The target is ribosomal-protein-S18p-alanine acetyltransferase from Bacillaceae.

Target sequence: MIEQEEKEEKYTFRFMTPEDIEDVVRVERDAFRVPWDPSVFMQELTLNQFAHYIVYEESGTIFGYCGMWVVMEEAQITNVGIHSSHRGQGHGERLMRYVLAFLRHLGVVKVSLEVRVSNEVAQRLYKKVGFLKGGIRKNYYADNQEDALVMWVELDDE

Starting binder sequence: MKVDEERAFRVFDKMYEENREEILKILEEKPAFRTASDGEIDFLFLLIKVGDEIVVYWTPIHVL

Computed backbone of the complex, before any changes:
């Protein structure tokens, strides 16, 4: 049917490790004008009992990642990064669907996030993968008094 | 850029004072997640009630 070895291994998901941090920071620097220090990722990977980080690779090259905190049966999405070379190709959706499946496997029943009301691109992605609008937290972001949109999804058998 | 505990707690204190009653109500049942920002750095906070005390965990976040 397809060229099995080359096609099946092109895109992969796996847990982030400390050895990945240099490559992740490359994506971080592409995605954000003010990237975090590598030490933040190291702290999340080695010292933070709640944190889970997944990397998204093309033929062994990291181009995306998603971070989350899991407590009991609830999770909060903390980070979603996609390198500009891979945006607009449906990879955000694939990454988020993988993450939600992973969280379901862990027994998580509710996944939440809070996003600026002005961030319509992220909101469309989250809606596409099943997140629902919950409520508005007025003046939630201290810098400009922007409202936060709470989005959530309940995880079930389907 | 550098993210440290002092910066995180300045953001936390403002968020907490503005949302105190809601947070305390949730903490009677379960841990609470909260996000807040100083305009340059966004933070995730996890609050857990342990006895009469509230333990706060924090990390910077990147919101797309």
């Amino acid at each position: 049917m397809i060229e099995q070895e080359e096609k099946e291994e092109k895109y992969t998901f796996r847990f982030m490790t400390p050895e990945d941090i240099e490559d992740v920071v490359r994506v971080e620097r592409d995605a954000f004008r003010v990237p975090w220090d590598p030490s933040v990722f190291m702290q999340e990977l080695t010292l933070n009992q709640f944190a889970h980080y997944i990397v998204y690779e093309e033929s062994g090259t990291i181009f995306g990642y998603c971070g989350m905190w899991v407590v009991m049966e609830e999770a909060q999405i903390t980070n979603v990064g996609i390198h500009s070379s891979h945006r607009g190709q449906g990879h955000g959706e694939r990454l988020m669907r993988y993450v939600l499946a992973f969280l379901r496997h862990l027994g998580v029943v509710k996944v939440s996030l809070e996003v600026r009301v002005s961030n319509e691109v992220a909101q469309r992605l989250y809606k596409k993968v099943g997140f629902l609008k919950g409520g508005i937290r007025k003046n939630y972001y201290a810098d400009n008094q922007e409202d936060a949109l709470v989005m959530w999804v309940e995880l079930d058998d389907e | 850029m550098k993210v440290d505990e002092e910066r995180a707690f300045r953001v936390f204190d403002k968020m907490y004072e503005e949302n105190r009653e809601e947070i305390l109500k949730i903490l009677e049942e379960k841990p609470a997640f909260r996000t807040a920002s100083d305009g340059e750095i966004d933070f995730l906070f996890l609050l857990i009630k342990v006895g009469d005390e509230i333990v706060v965990y924090w990390t910077p976040i990147h919101v797309l």

All structures and binding outcomes here are computed predictions, and none comes from an assay.

Predicted affinity for Tyr57Glu + Ile61Ala: a decline from the starting binder. The binder's strand residue Tyr57 lies against target Phe50 and Trp69, and its loop residue Ile61 against target Thr78. The variant has no reliable pose. Putting a charge beside aromatic rings and trimming a hydrophobic side chain could each be costly. The starting binder remains the working design.

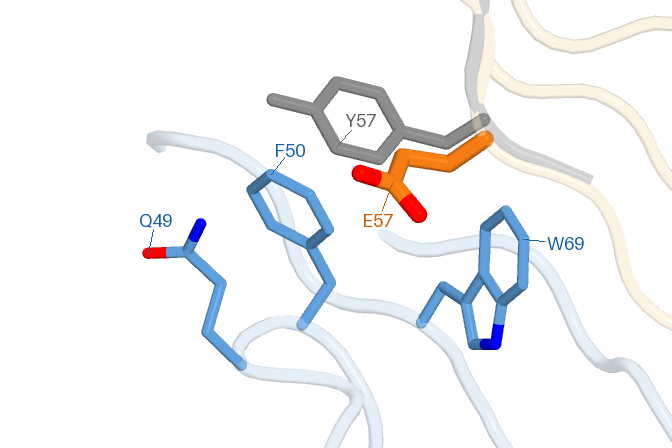
Tyr57Glu near target Gln49, Phe50 and Trp69, with the old side chain gray, the new one orange and target residues blue. Only one of the repeated predictions is pictured each time, with dashes for its possible hydrogen bonds; only those that persist from model to model count as bonds in the text.

The affinity of Lys30Arg + Leu44Asn is estimated to be lower than that of the working design. Binder Lys30 forms a salt bridge from a loop to target Glu74, while Leu44, on the second strand, covers target Trp69 and Gln76. The variant cannot be placed with confidence. Arginine keeps the charge, so the polar asparagine is the likelier culprit, though neither is tested alone.

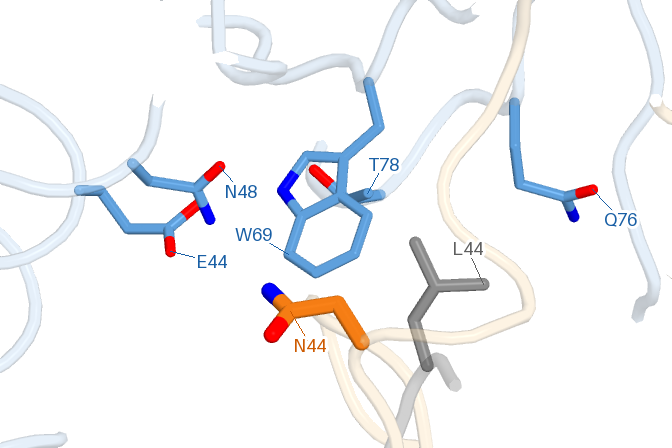
Leu44Asn near target Trp69, Gln76 and Thr78, with the variant overlaid on the earlier pose.

Asp42Glu + Val63Thr is classed as neutral for predicted affinity. On the binder's second strand, residue 42 trades a salt bridge with target Arg116 for a hydrogen bond and contact with target Tyr141. Near the binder's C-terminus, residue 63 only grazes the target as either valine or threonine. The salt bridge appears replaceable, and the working design stands.

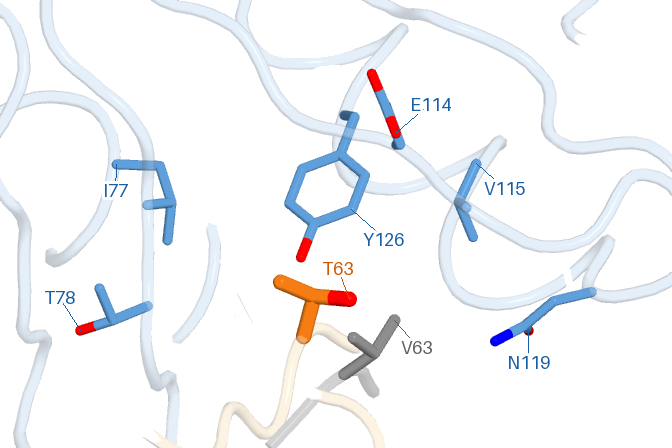
Val63Thr near target Ile77, Thr78, Glu114 and Tyr126.

The Leu46Ile + Thr59Ser change seems to hurt predicted binding. The binder's strand residue Leu46 nestles among target Phe50, Trp69 and Val71, and Thr59, on the adjacent strand, hydrogen-bonds to target Glu44 and touches Trp69. Although both mutations are conservative, no dependable pose emerges. Altered branching or a missing methyl may be enough to spoil the fit around Trp69.

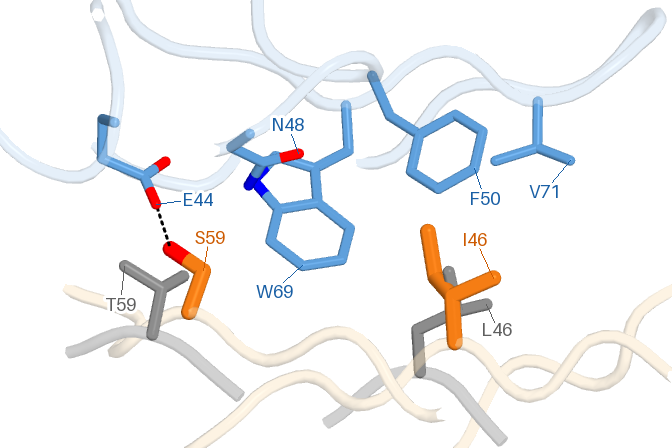
Leu46Ile + Thr59Ser near target Glu44, Phe50, Trp69 and Val71.

Predicted affinity for Gly39Arg + Glu40Gln: no real departure from the working design. These binder loop residues originally skim target Asp143 and Val34, respectively. Arg39 then brushes target Ala142 and Asp143, and Gln40 brushes Ala142. Such peripheral contacts may explain why the shift in charge matters little. Neither mutation is kept.

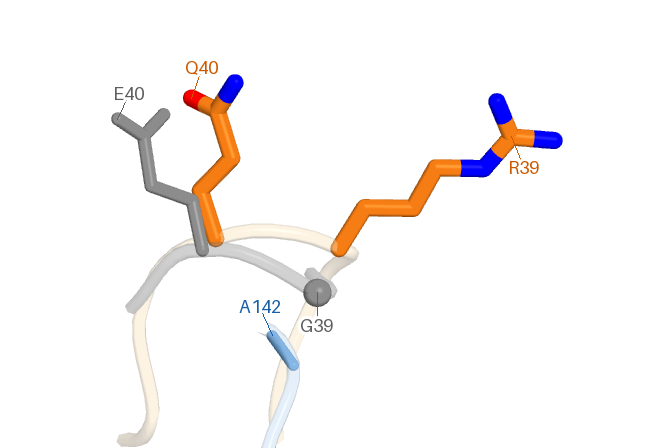
Gly39Arg + Glu40Gln near target Ala142, with the old binder overlaid on the new pose.

The affinity of Gly39Asn + Ile61Leu is estimated to fall below that of the working design. Binder Gly39 has only a faint contact with target Asp143, whereas Ile61 rests on target Thr78. The variant's pose is uncertain. Position 39 has already tolerated arginine and both variants replacing Ile61 decline, which suggests, without proving it, that isoleucine's shape matters.

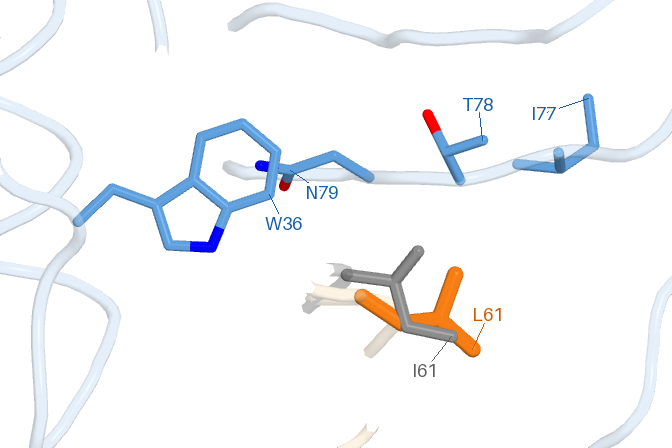
Ile61Leu near target Trp36, Ile77, Thr78 and Asn79.

His62Asn + Val63Ile is classed as strongly enhancing predicted affinity. In the binder's tail, Asn62 preserves histidine's hydrogen bond to target Glu28, its contacts with Phe32 and Trp36, and its backbone pairing with Thr78. It gives up contact with target Asn79 but adds a hydrogen bond to the backbone of Val34 and backbone pairing with Val80.

Ile63 settles against target Ile77, Val80 and Tyr126, where valine had only glancing contacts. Binder Leu64 swaps its packing against target Val80 for a backbone hydrogen bond and reaches Arg87. A compact amide followed by a larger hydrophobe plausibly seats the whole tail better, though the credit cannot be divided. This variant becomes the working design.

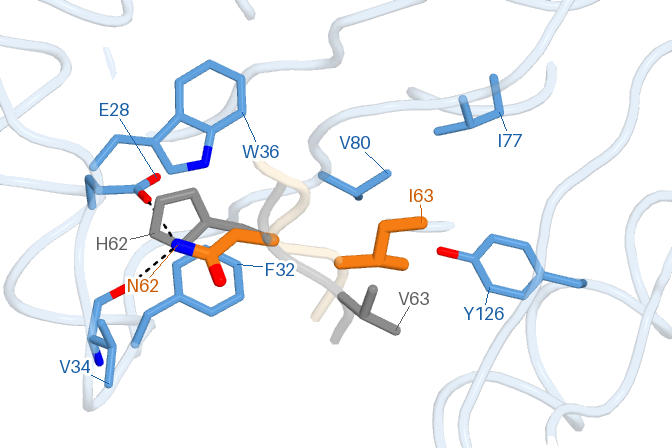
His62Asn + Val63Ile among target Glu28, Phe32, Val34, Trp36, Ile77, Val80 and Tyr126.

The Ala36Gly + Phe43Tyr change seems to help predicted binding. On the binder's first strand, Ala36 only skims target Tyr140, whereas Gly36 hydrogen-bonds to it through the backbone, perhaps because glycine allows a closer approach. Binder Tyr43 brushes the same residue, where phenylalanine had no lasting contact. Far from either mutation, binder Met1 gains contacts with target Trp36 and Asp37. Both mutations join the working design.

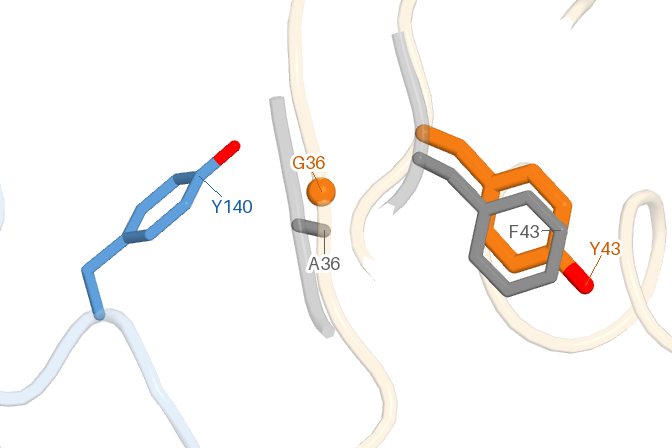
Ala36Gly + Phe43Tyr beside target Tyr140.

Predicted affinity for Gly36Pro + Asp42Gln: a steep decline from the working design. Binder residue 36 loses its backbone hydrogen bond to target Tyr140, consistent with proline's rigid ring and missing amide hydrogen. Binder Asp42, which now lies against target Tyr141, gives way to a glutamine that engages Tyr140. Binder Lys30 also loses target Glu74, and Phe33 loses Val71 and Gln76, suggesting that the disturbance spreads along the first strand.

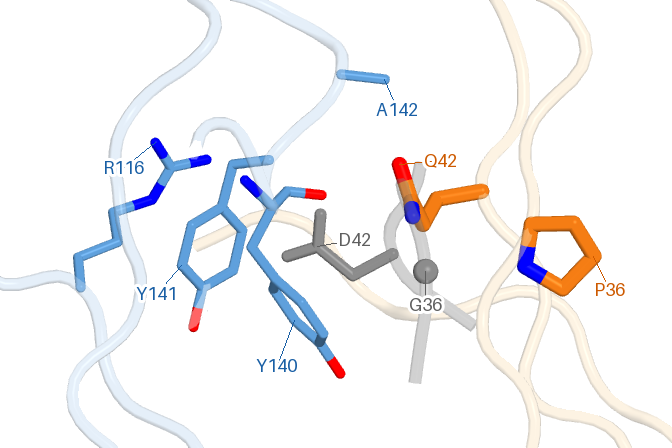
Gly36Pro + Asp42Gln near target Arg116, Tyr140, Tyr141 and Ala142.

The affinity of Thr59Arg + Ile63Glu is estimated to be far lower than that of the working design. Binder Arg59 reaches target Trp36 and hydrogen-bonds to Thr78, but forfeits threonine's hydrogen bond to Glu44. Binder Glu63 forms a salt bridge with target Arg116 and abandons Ile77, Val80 and Tyr126. Binder Thr35 also parts from target Glu114. The new polar bonds apparently cannot repay these losses.

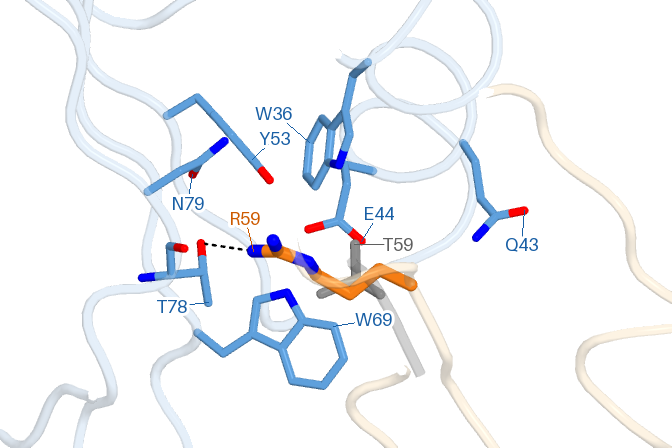
Thr59Arg near target Trp36, Glu44, Trp69 and Thr78.

Phe33Leu + Leu46Asn is classed as reducing predicted affinity. On the binder's first strand, Phe33 spans target Trp69, Val71 and Gln76, but the smaller leucine reaches only Val71. Binder Asn46 keeps leucine's neighbors, target Phe50, Trp69 and Val71, while presenting an amide to their largely nonpolar surface. Both mutations probably weaken the hydrophobic cover of this patch.

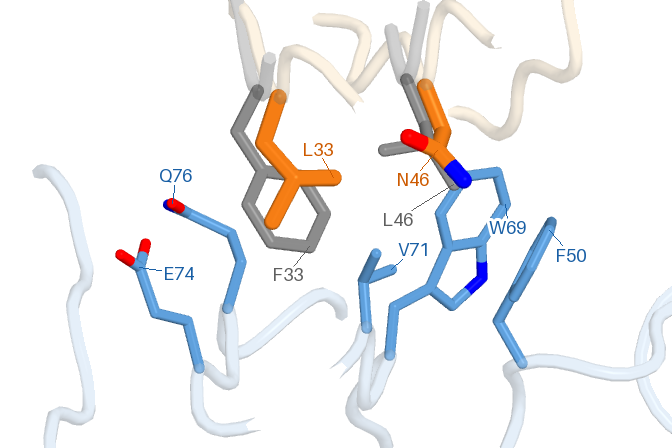
Phe33Leu + Leu46Asn near target Phe50, Trp69, Val71 and Gln76.

The Lys2Trp + Asn62Leu change seems to hurt predicted binding badly. Binder Lys2 lies against target Asp37, but tryptophan finds no stable partner, and neighboring Val3 loses target Ser39 and Val40. Binder Leu62 retains the backbone pairing with target Thr78 and Val80, yet its side chain cannot hydrogen-bond to Glu28 or the Val34 backbone. Both ends of the binder lose interactions, so either could drive the decline.

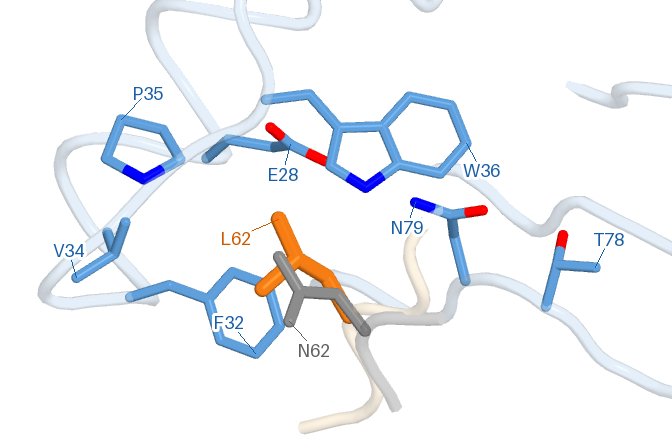
Asn62Leu among target Glu28, Phe32, Val34, Pro35 and Trp36.

Predicted affinity for Leu44Tyr + Pro60Val: a large drop from the working design. Binder Leu44 fits against target Trp69 and Gln76, and Pro60, at the end of the third strand, against target Trp36 and Val40. No trustworthy pose results. Tyrosine may fit leucine's space poorly, and valine removes a backbone restraint just ahead of the tail.

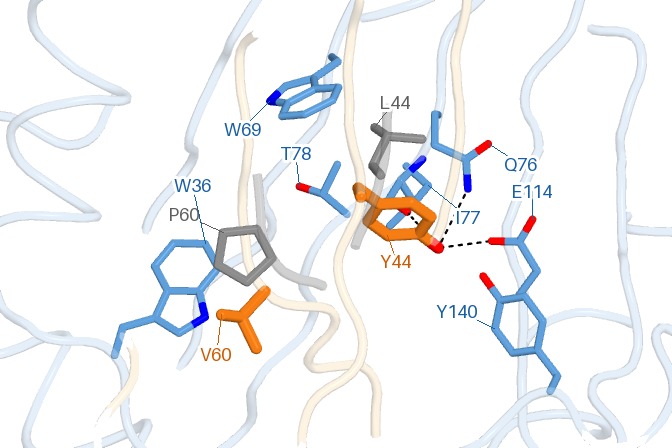
Leu44Tyr + Pro60Val near target Trp36, Trp69, Gln76 and Thr78.

The affinity of Asp42Ala + Leu64His is estimated to be much lower than that of the working design. Binder Ala42 loses target Tyr141 and only grazes Tyr140. The binder's terminal Leu64 contacts target Phe32, Ile82 and Arg87, with backbone hydrogen bonds to Val80 and Tyr126. Histidine keeps only Phe32 and bonds through its backbone to Asn119, while binder Ile63 slips off Val80. A polar ring may anchor the tail less well than leucine.

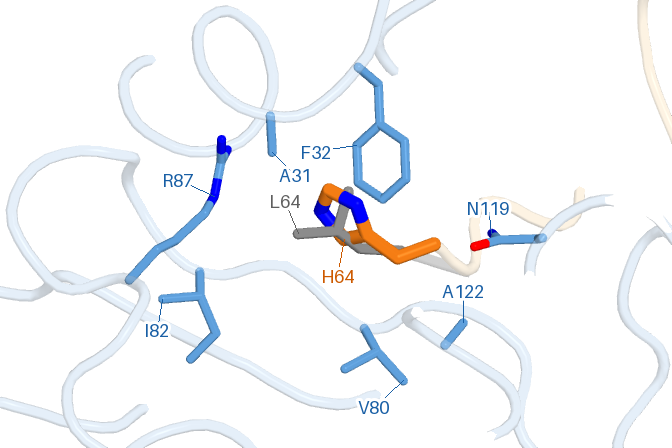
Leu64His near target Phe32, Val80, Ile82, Arg87 and Asn119.

Lys2Asn + Phe33Tyr is classed as lowering predicted affinity. Binder Asn2 loses the contact with target Asp37, and Val3 its backbone hydrogen bond to Ser39. Binder Tyr33 keeps target Val71 and Gln76 but, like leucine earlier, loses Trp69. The salt bridge from binder Lys30 to target Glu74 disappears too. Accommodating the hydroxyl may shift the ring.

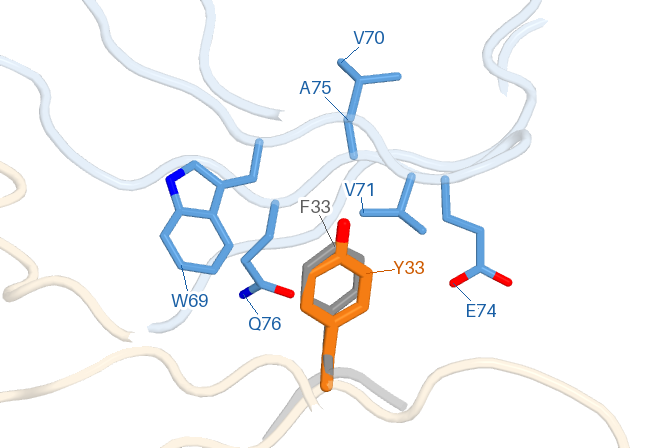
Phe33Tyr near target Trp69, Val71, Glu74 and Gln76.

The Lys2Gln + Phe33Asp change seems to hurt predicted binding severely. It removes the binder's positive charge beside target Asp37 and replaces the ring covering target Trp69, Val71 and Gln76 with a short acid. The pose is too uncertain to assign new contacts. A carboxylate near that greasy patch and target Glu74 is probably unfavorable, though the two mutations are not separated.

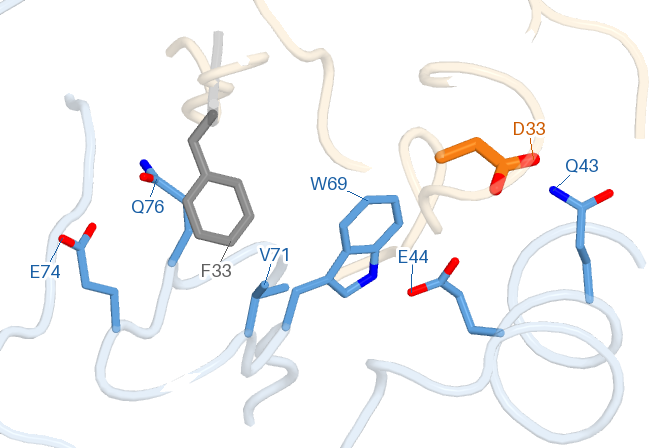
Phe33Asp near target Trp69, Val71, Glu74 and Gln76, with the variant overlaid on the earlier pose.

The best design overall carries Ala36Gly + Phe43Tyr + His62Asn + Val63Ile. It has a confidently modelled interface and is predicted to bind far better than the starting binder.

Final binder sequence: MKVDEERAFRVFDKMYEENREEILKILEEKPAFRTGSDGEIDYLFLLIKVGDEIVVYWTPINIL

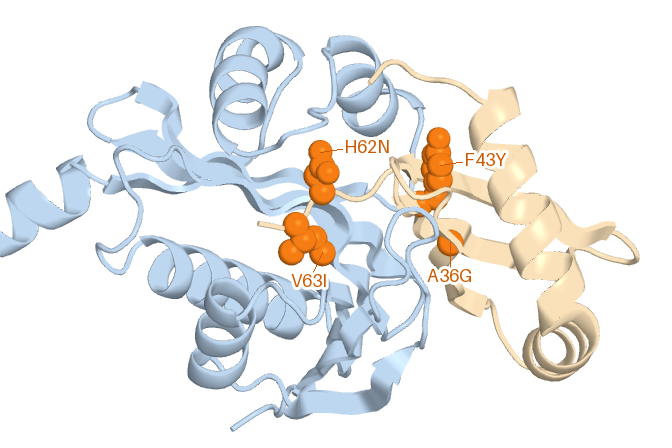
The final complex, with the target pale blue, the binder pale orange and side chains that differ from the start as orange spheres.

The predictions favor a binder that covers target Phe50, Trp69 and Val71 with well-fitted hydrophobic and aromatic side chains: Phe33, Leu44, Leu46 and Tyr57. Alongside them, binder Thr59 hydrogen-bonds to target Glu44, and Pro60 meets Trp36 and Val40. In the tail, the predictions favor keeping Ile61, a compact hydrogen-bonding residue at 62 for target Glu28 and the Val34 backbone, and aliphatic residues at 63 and 64 for target Ile77, Val80, Tyr126, Phe32 and Ile82. At the edges, they favor the binder's Gly36 beside target Tyr140 and its lysines at 2 and 30 near target Asp37 and Glu74.

Binder positions 39 and 40 look more tolerant. The predictions disfavor polar or charged replacements at the hydrophobic contacts, proline at 36, leucine at 62 and even modest reshaping around target Trp69. Because every variant pairs two mutations, these preferences for individual positions remain inferences.